# Substitutions in a minibinder against a Sneathia Panacea domain-containing protein

The target was a Panacea domain-containing protein from Sneathia.

Target sequence: MEYDVLKIAKWLIKYNNFKNETEGEDLITNLKLQKLLYYAQSMSLGFNNKKIFSDRFEPWQHGPVLRKVYDEYKCYGSNGIEYTGENIKLDDETEEILKTTYEYFGKHSAWGLRNLTHSEKPWINAYRLSNLPENIAKEIYIDENEMKEQFIDKYI

Starting binder sequence: MKKSLKELFEEYLEEHGEELAELMKKIEITDEEAEKLRKFLKKFSKVLAEHGYGEPLDVSKLSKSKLFALMNIKQQMKRSFSDEENEEIWKKLR

The two are predicted to dock like this:
């Protein structure tokens, strides 16, 4: 049902690396990976009313971030990420969501995706809350119902 | 000498001022929230000054937008101070 988010991240990286080899697309960066994961989860919530992973997004200055994934790939800095491990098998529904997300949102630059999230209520509301004094020492997460509603309203 | 709250914010504005202005059009802060921010930032500025991070910033006449914007210095603190320094400051604010 729900996957380890690092498995999903690796799937997206491997898919991108295939596109890099076959079509010359730029290698995916940590920043872009975060935004694609955000839109994949939003798409799954919108189309299937299901989460791909249980991890929650934090409203960082440059858009939604999964800390676990960020920490895994921070060693690349701003450089492209490579994955040379084994093939990653996912169920058909999840693979379809990830491929659709990649093809639709992946055409934008990382900064372009960051700008998209900045224009959308889920990030705006969470970012606002995270900067209020009573919340400054708390972990504030982007609301998943808002992610679902925003995705349906804007992209479906 | 360690950077003050004012210097941290000036660096933030130099890097992100246009983006911040655009974002502030989308964020609404109530008068009540603005006063909570003012009280917090006054305490924060004082704590920084007491720990040698420059002179206190006068927040008494800052607009609601600037008060909210100053909360973004948390990111500048992560870049400017060690984890130990940040934790020490944070303990004083809790």
């Amino acid at each position: 049902m729900e996957y380890d988010v690092l498995k999903i991240a690796k799937w997206l990286i491997k898919y991108n690396n295939f596109k890099n080899e076959t079509e010359g697309e730029d290698l995916i960066t940590n920043l872009k990976l975060q935004k694609l994961l955000y839109y994949a989860q939003s798409m799954s919530l919108g189309f299937n009313n299901k989460k791909i992973f249980s991890d929650r997004f934090e409203p960082w200055q440059h858009g939604p971030v999964l800390r676990k994934v960020y920490d895994e790939y921070k060693c690349y800095g701003s450089n492209g990420i490579e994955y040379t491990g084994e093939n990653i098998k996912l169920d058909d529904e999840t693979e379809e969501i990830l491929k659709t997300t990649y093809e639709y949102f992946g055409k934008h630059s990382a900064w372009g995706l960051r700008n998209l999230t900045h224009s959308e209520k889920p990030w705006i509301n969470a970012y606002r809350l995270s900067n209020l004094p009573e919340n400054i020492a708390k972990e504030i997460y982007i609301d998943e119902n808002e992610m679902k509603e925003q995705f349906i309203d804007k992209y479906i | 000498m360690k950077k003050s709250l004012k210097e941290l914010f000036e660096e933030y504005l130099e890097e992100h001022g246009e983006e911040l202005a655009e974002l502030m059009k989308k964020i609404e802060i109530t008068d009540e929230e603005a006063e909570k921010l003012r009280k917090f930032l006054k305490k924060f500025s004082k704590v920084l000054a007491e720990h040698g991070y420059g002179e206190p910033l006068d927040v008494s006449k800052l607009s609601k937008s600037k008060l909210f914007a100053l909360m973004n210095i948390k990111q500048q603190m992560k870049r400017s101070f060690s984890d130990e320094e940040n934790e020490e400051i944070w303990k004083k604010l809790r």

All structures and binding effects described here were predicted by computation, not measured.

## 1. Lysine 36 to glutamate

Changing lysine 36 to glutamate yielded a binder predicted to grip the target far more firmly than the starting design. In helix 2, the lysine had only grazed target Pro133 and Glu134, whereas the glutamate rested against target Ile136, which binder Phe40 and Trp90 no longer touched. Binder Leu37 gained contact with target Leu132, binder Gln75 hydrogen-bonded to the backbone of target Ser130, and binder Lys78 formed a salt bridge with target Glu134. The benefit may have come from this wider resettling. The variant became the parent sequence.

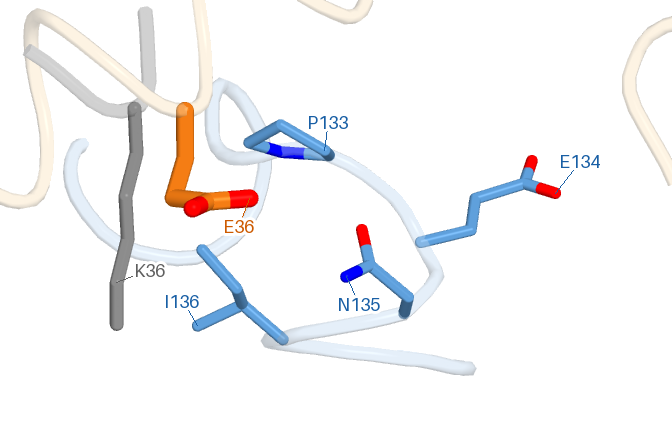
Lysine 36 (gray) to glutamate (orange), with target Pro133, Glu134, Asn135 and Ile136 in blue. The close-ups each come from a single predicted structure, whose polar contacts are dashed; some don't hold up in repeat predictions, and the text doesn't count them.

## 2. Glutamate 33 to serine, asparagine 72 to histidine

The predicted effect on binding of glutamate 33 to serine with asparagine 72 to histidine was strongly negative. Binder Glu33, in helix 2, had paired with target Arg128 and touched Leu132, while binder Asn72, in helix 3, had hydrogen-bonded to target Tyr127. The variant could not be placed reliably on the target, and either substitution could have been responsible.

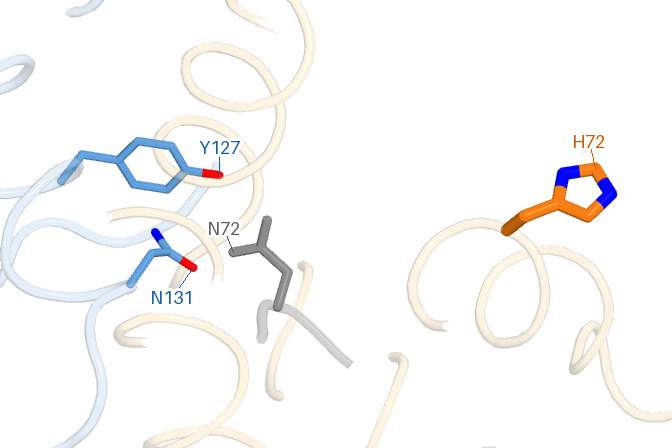
Asparagine 72 to histidine, superimposed on the parent's pose, with target Tyr127 and Asn131.

## 3. Leucine 23 to valine, glutamine 75 to asparagine

The variant combining leucine 23 to valine and glutamine 75 to asparagine looked, as modelled, like a better binder than the parent sequence. Both shorter side chains kept their partners: target Trp123 and Tyr127 for Val23 in helix 1, and target Asn131 and the Ser130 backbone for Asn75 in helix 3. Binder Lys26 gained a hydrogen bond to the backbone of target His118, perhaps reflecting a closer fit. Neither substitution could be credited alone, and both were carried forward.

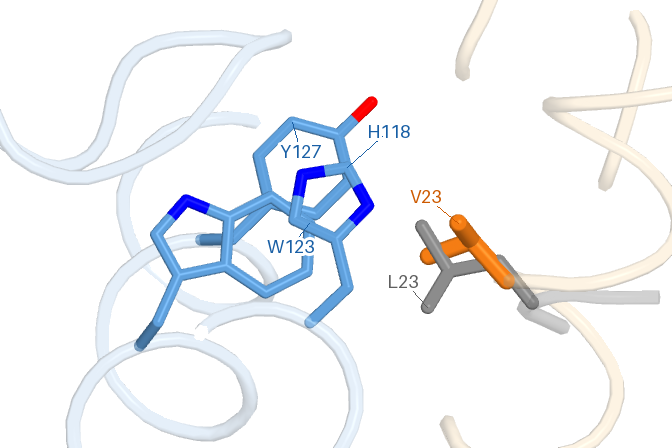
Leucine 23 to valine, with target His118, Trp123 and Tyr127.

## 4. Glutamate 36 to phenylalanine

Against the target, glutamate 36 to phenylalanine made for a much worse predicted binder. The glutamate had hydrogen-bonded to target Asn135 and lain against Ile136; with phenylalanine, no dependable binding arrangement emerged. A bulky ring unable to make that bond probably suited the site poorly.

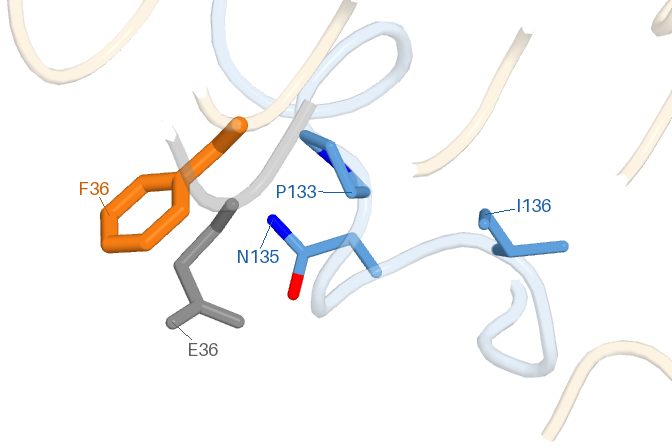
Glutamate 36 to phenylalanine, with target Pro133, Asn135 and Ile136.

## 5. Arginine 79 to methionine

Changing arginine 79 to methionine yielded a binder expected to hold the target less firmly than the parent sequence. This helix 3 arginine had lain against target Trp60 and Arg67, despite the latter's like charge. Methionine kept only the Trp60 contact, and binder Asn75 lost its hydrogen bonds to target Ser130 and Asn131. Those losses apparently outweighed any relief from repulsion.

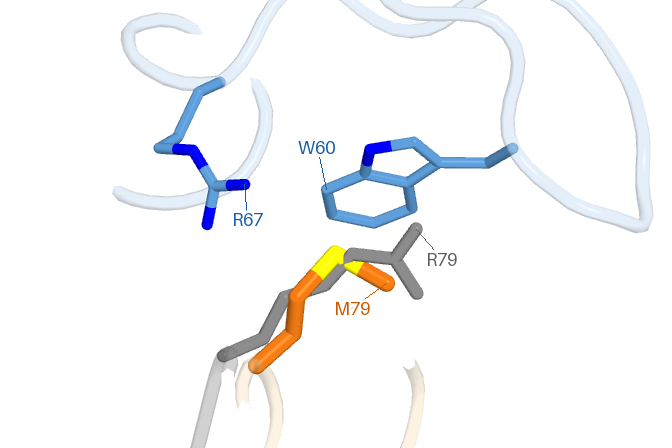
Arginine 79 to methionine, with target Trp60 and Arg67.

## 6. Glutamate 28 to lysine, arginine 79 to leucine

The computed effect on binding of glutamate 28 to lysine with arginine 79 to leucine was negative. Binder residue 28, in the loop after helix 1, kept its backbone hydrogen bond to target Arg128. Leucine touched target Trp60 but not Arg67, and binder Asn75 lost its bond to target Ser130. The resemblance to methionine suggested position 79 as the cause, although the charge reversal may have contributed.

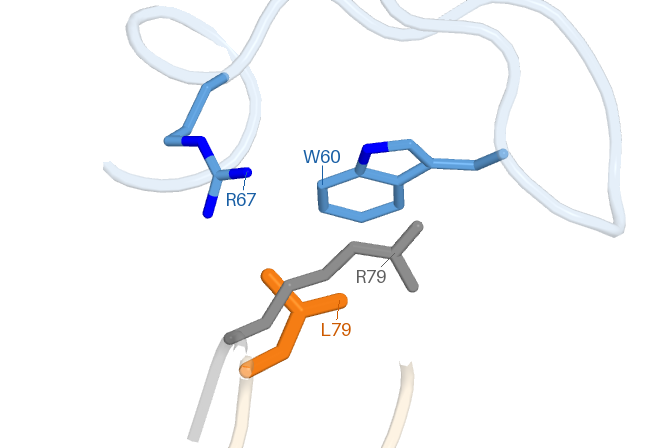
Arginine 79 to leucine, with target Trp60 and Arg67.

## 7. Histidine 16 to valine, asparagine 72 to valine

With histidine 16 to valine and asparagine 72 to valine, the modelled variant looked like a worse binder than the parent sequence. Binder position 16, in helix 1, lost its hydrogen bond to target Gln61. Binder Val72 touched target Tyr127 and Asn131 but could not hydrogen-bond to them as asparagine had. Binder Tyr12, Val23 and Lys26 also lost contacts, and new ones from binder Glu19 to target Asn115 and His118 seemingly did not compensate.

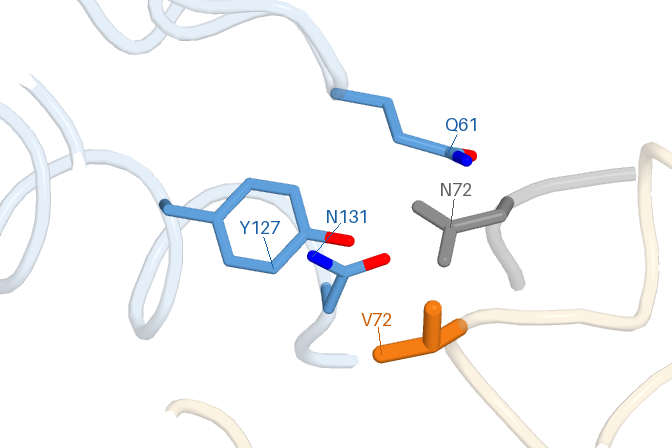
Asparagine 72 to valine, with target Gln61, Tyr127 and Asn131.

## 8. Glutamate 33 to glutamine

Glutamate 33 to glutamine made for a far worse binder in the prediction. The glutamate had formed a salt bridge with target Arg128 and touched Leu132, whereas the variant had no convincing placement. Because glutamine is nearly the same shape but neutral, the negative charge was probably what mattered.

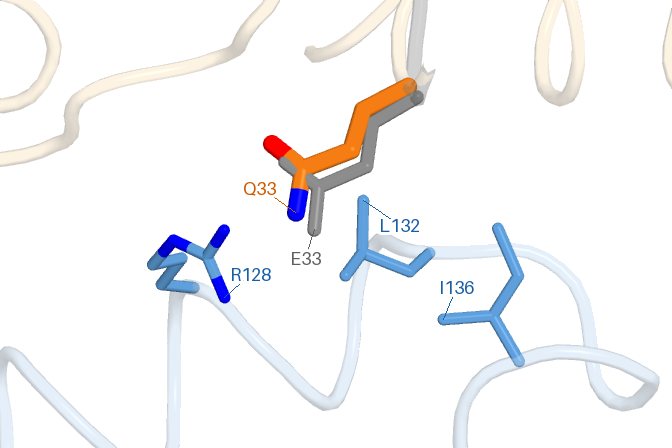
Glutamate 33 to glutamine, superimposed on the parent's pose, with target Arg128, Leu132 and Ile136.

## 9. Tyrosine 12 to histidine, asparagine 75 to glutamine

Together, tyrosine 12 to histidine and asparagine 75 to glutamine yielded a binder predicted to grip far less firmly than the parent sequence. Binder Tyr12, in helix 1, had hydrogen-bonded to target Gln61, and binder Asn75 to target Ser130 and Asn131. Neither replacement held a lasting contact, and binder Arg79 left target Trp60. Glutamine had made those same bonds from position 75 earlier, so its length alone was an unlikely explanation.

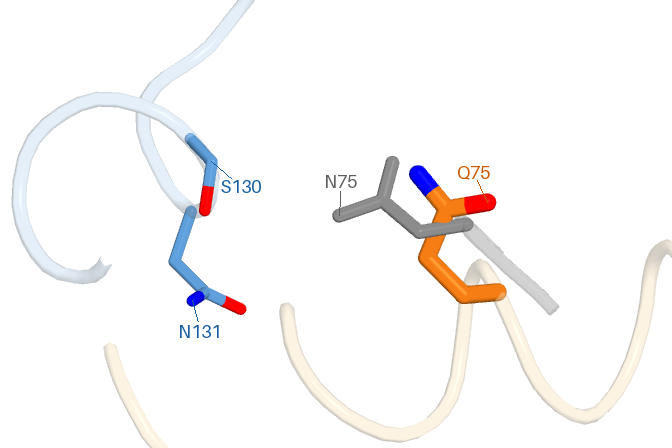
Asparagine 75 to glutamine, with target Ser130 and Asn131.

## 10. Glutamate 19 to aspartate, leucine 20 to proline

The modelled effect on binding of glutamate 19 to aspartate with leucine 20 to proline was sharply negative. Binder Glu19 had touched target Trp111 and formed a salt bridge with Arg114, while binder Leu20 had brushed target Tyr127. Neither new residue engaged the target consistently. Aspartate may have been too short, proline may have distorted helix 1, or both.

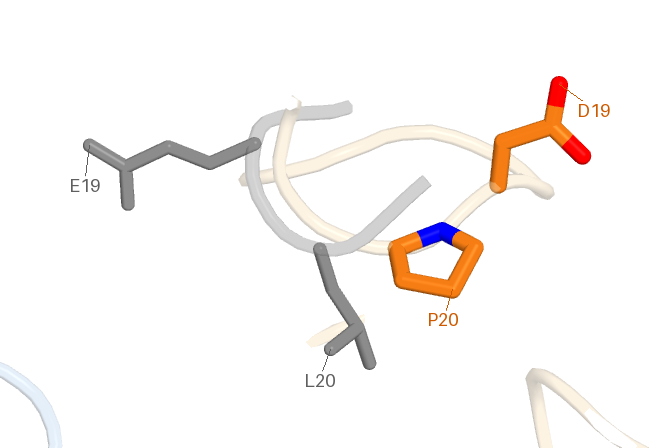
Glutamate 19 to aspartate and leucine 20 to proline, with the parent superimposed on the variant's pose.

## 11. Asparagine 72 to aspartate

The asparagine 72 to aspartate variant looked like a better predicted binder than the parent sequence. Aspartate kept the hydrogen bond to target Tyr127, gave up the one to Asn131 and met Gln61. Binder Leu20 settled against target Tyr127, while binder His16 and Lys26 lost hydrogen bonds. A carboxylate may have accepted a stronger bond from the tyrosine hydroxyl than the amide did. This variant became the parent sequence.

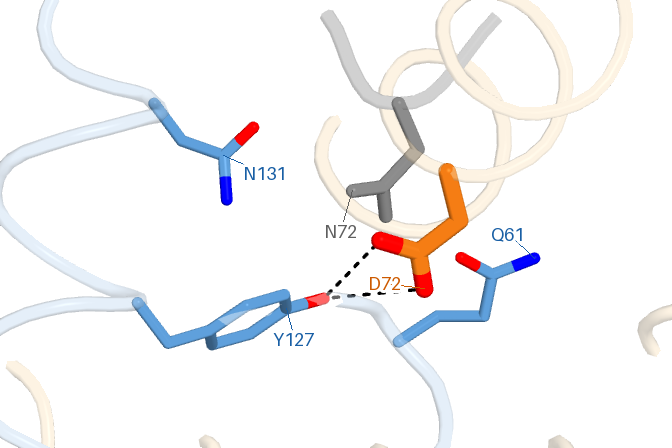
Asparagine 72 to aspartate, with target Gln61, Tyr127 and Asn131.

## 12. Aspartate 72 to asparagine, arginine 79 to asparagine

Aspartate 72 to asparagine with arginine 79 to asparagine made for a much worse computed binder. Binder Asn72 again hydrogen-bonded to target Tyr127 and Asn131, but lacked aspartate's packing on Gln61 and Tyr127, and binder Leu20 left that tyrosine. Binder Asn79 held neither target Trp60 nor Arg67. Undoing the previous gain presumably explained part of the drop, and shortening residue 79 the rest.

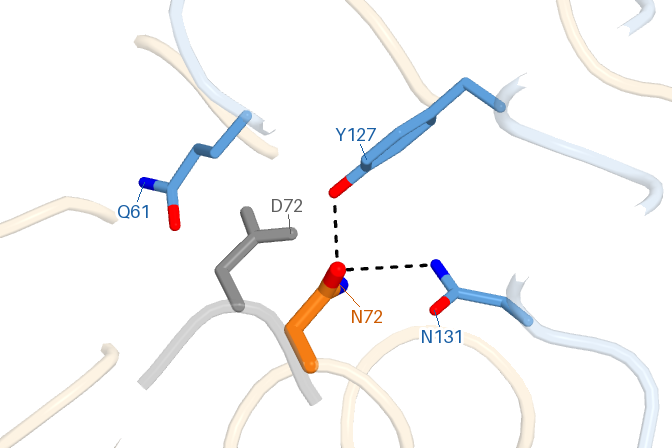
Aspartate 72 to asparagine, with target Gln61, Tyr127 and Asn131.

## 13. Glutamate 28 to serine

Changing glutamate 28 to serine yielded a binder expected to grip about as firmly as the parent sequence. The hydrogen bond to target Arg128 persisted, and because it came from the binder's backbone, the glutamate side chain seemed dispensable. The substitution was not kept.

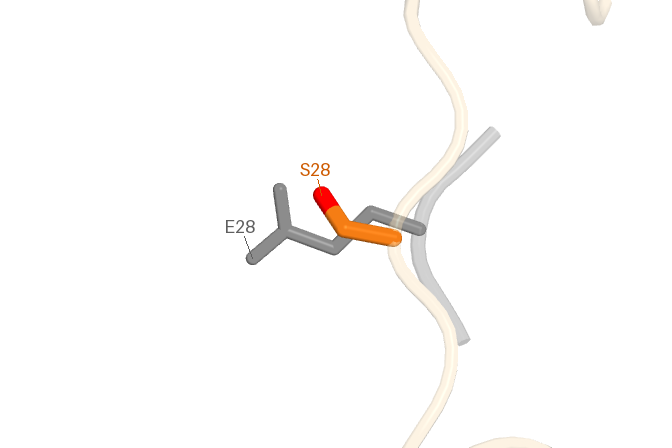
Glutamate 28 to serine in the binder.

## 14. Glutamate 28 to proline

The predicted effect of glutamate 28 to proline on binding was strongly negative. The backbone bond to target Arg128 survived, so the contacts did not explain the result. Proline's rigid ring may have strained the loop.

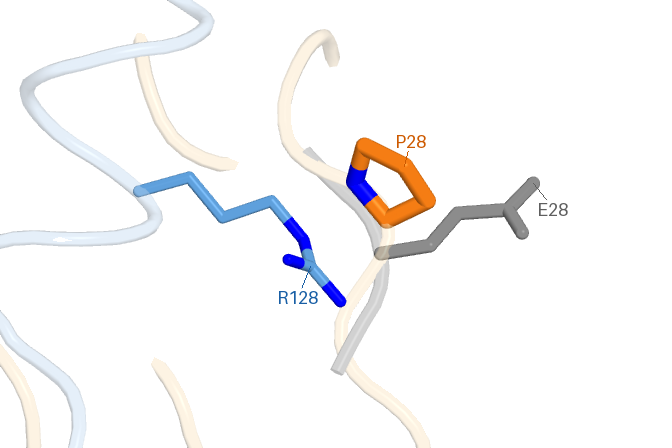
Glutamate 28 to proline, with target Arg128.

## 15. Phenylalanine 68 to tryptophan

As modelled, the phenylalanine 68 to tryptophan variant looked like a worse binder than the parent sequence. From helix 3, either ring lay against target Tyr127, Arg128 and Asn131, and tryptophan added a hydrogen bond to Tyr127. Binder Glu19 and Lys26 also gained contacts, but binder Leu20 lost its hold on target Tyr127. The larger ring may have disturbed the fit there, though the contacts gave no clear answer.

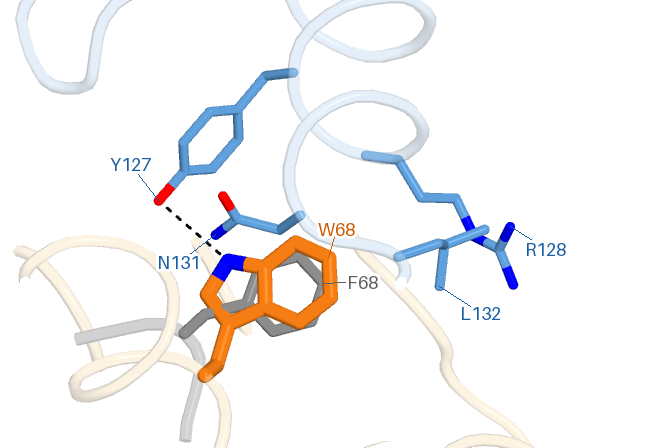
Phenylalanine 68 to tryptophan, with target Tyr127, Arg128, Asn131 and Leu132.

## The final design and what the predictions favored

The best design was variant 11, predicted to bind far better than the start, with a confidently modelled interface. It carried leucine 23 to valine, lysine 36 to glutamate, asparagine 72 to aspartate and glutamine 75 to asparagine.

Final binder sequence: MKKSLKELFEEYLEEHGEELAEVMKKIEITDEEAEELRKFLKKFSKVLAEHGYGEPLDVSKLSKSKLFALMDIKNQMKRSFSDEENEEIWKKLR

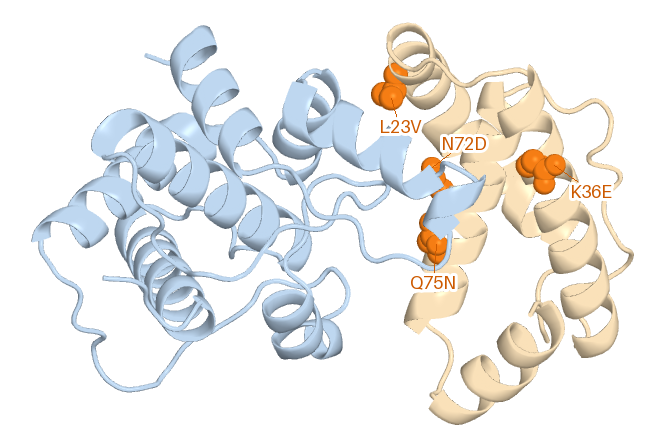
The final complex, with the target pale blue, the binder pale orange and the substituted side chains as orange spheres.

The predictions favored a hydrophobic patch around target Tyr127, built from binder Leu20, Val23, Ile27 and Phe68, with binder Asp72 hydrogen-bonding to that tyrosine. On the flanks, binder Glu19 paired with target Arg114, binder Gln76 bonded to target Gln61, and the long binder Arg79 spanned target Trp60 and Arg67. Glutamate was preferred at binder positions 33 and 36, although the final model retained neither the salt bridge from 33 nor a steady contact from 36. Binder position 28 met target Arg128 through its backbone and accepted serine as readily as glutamate.

The predictions disfavored proline at 28, loss of charge at 33, phenylalanine at 36, a larger ring at 68 and uncharged replacements at 79. The evidence against the changes at 12, 16, 19 and 20, and against histidine or valine at 72, was less direct because each came in a pair.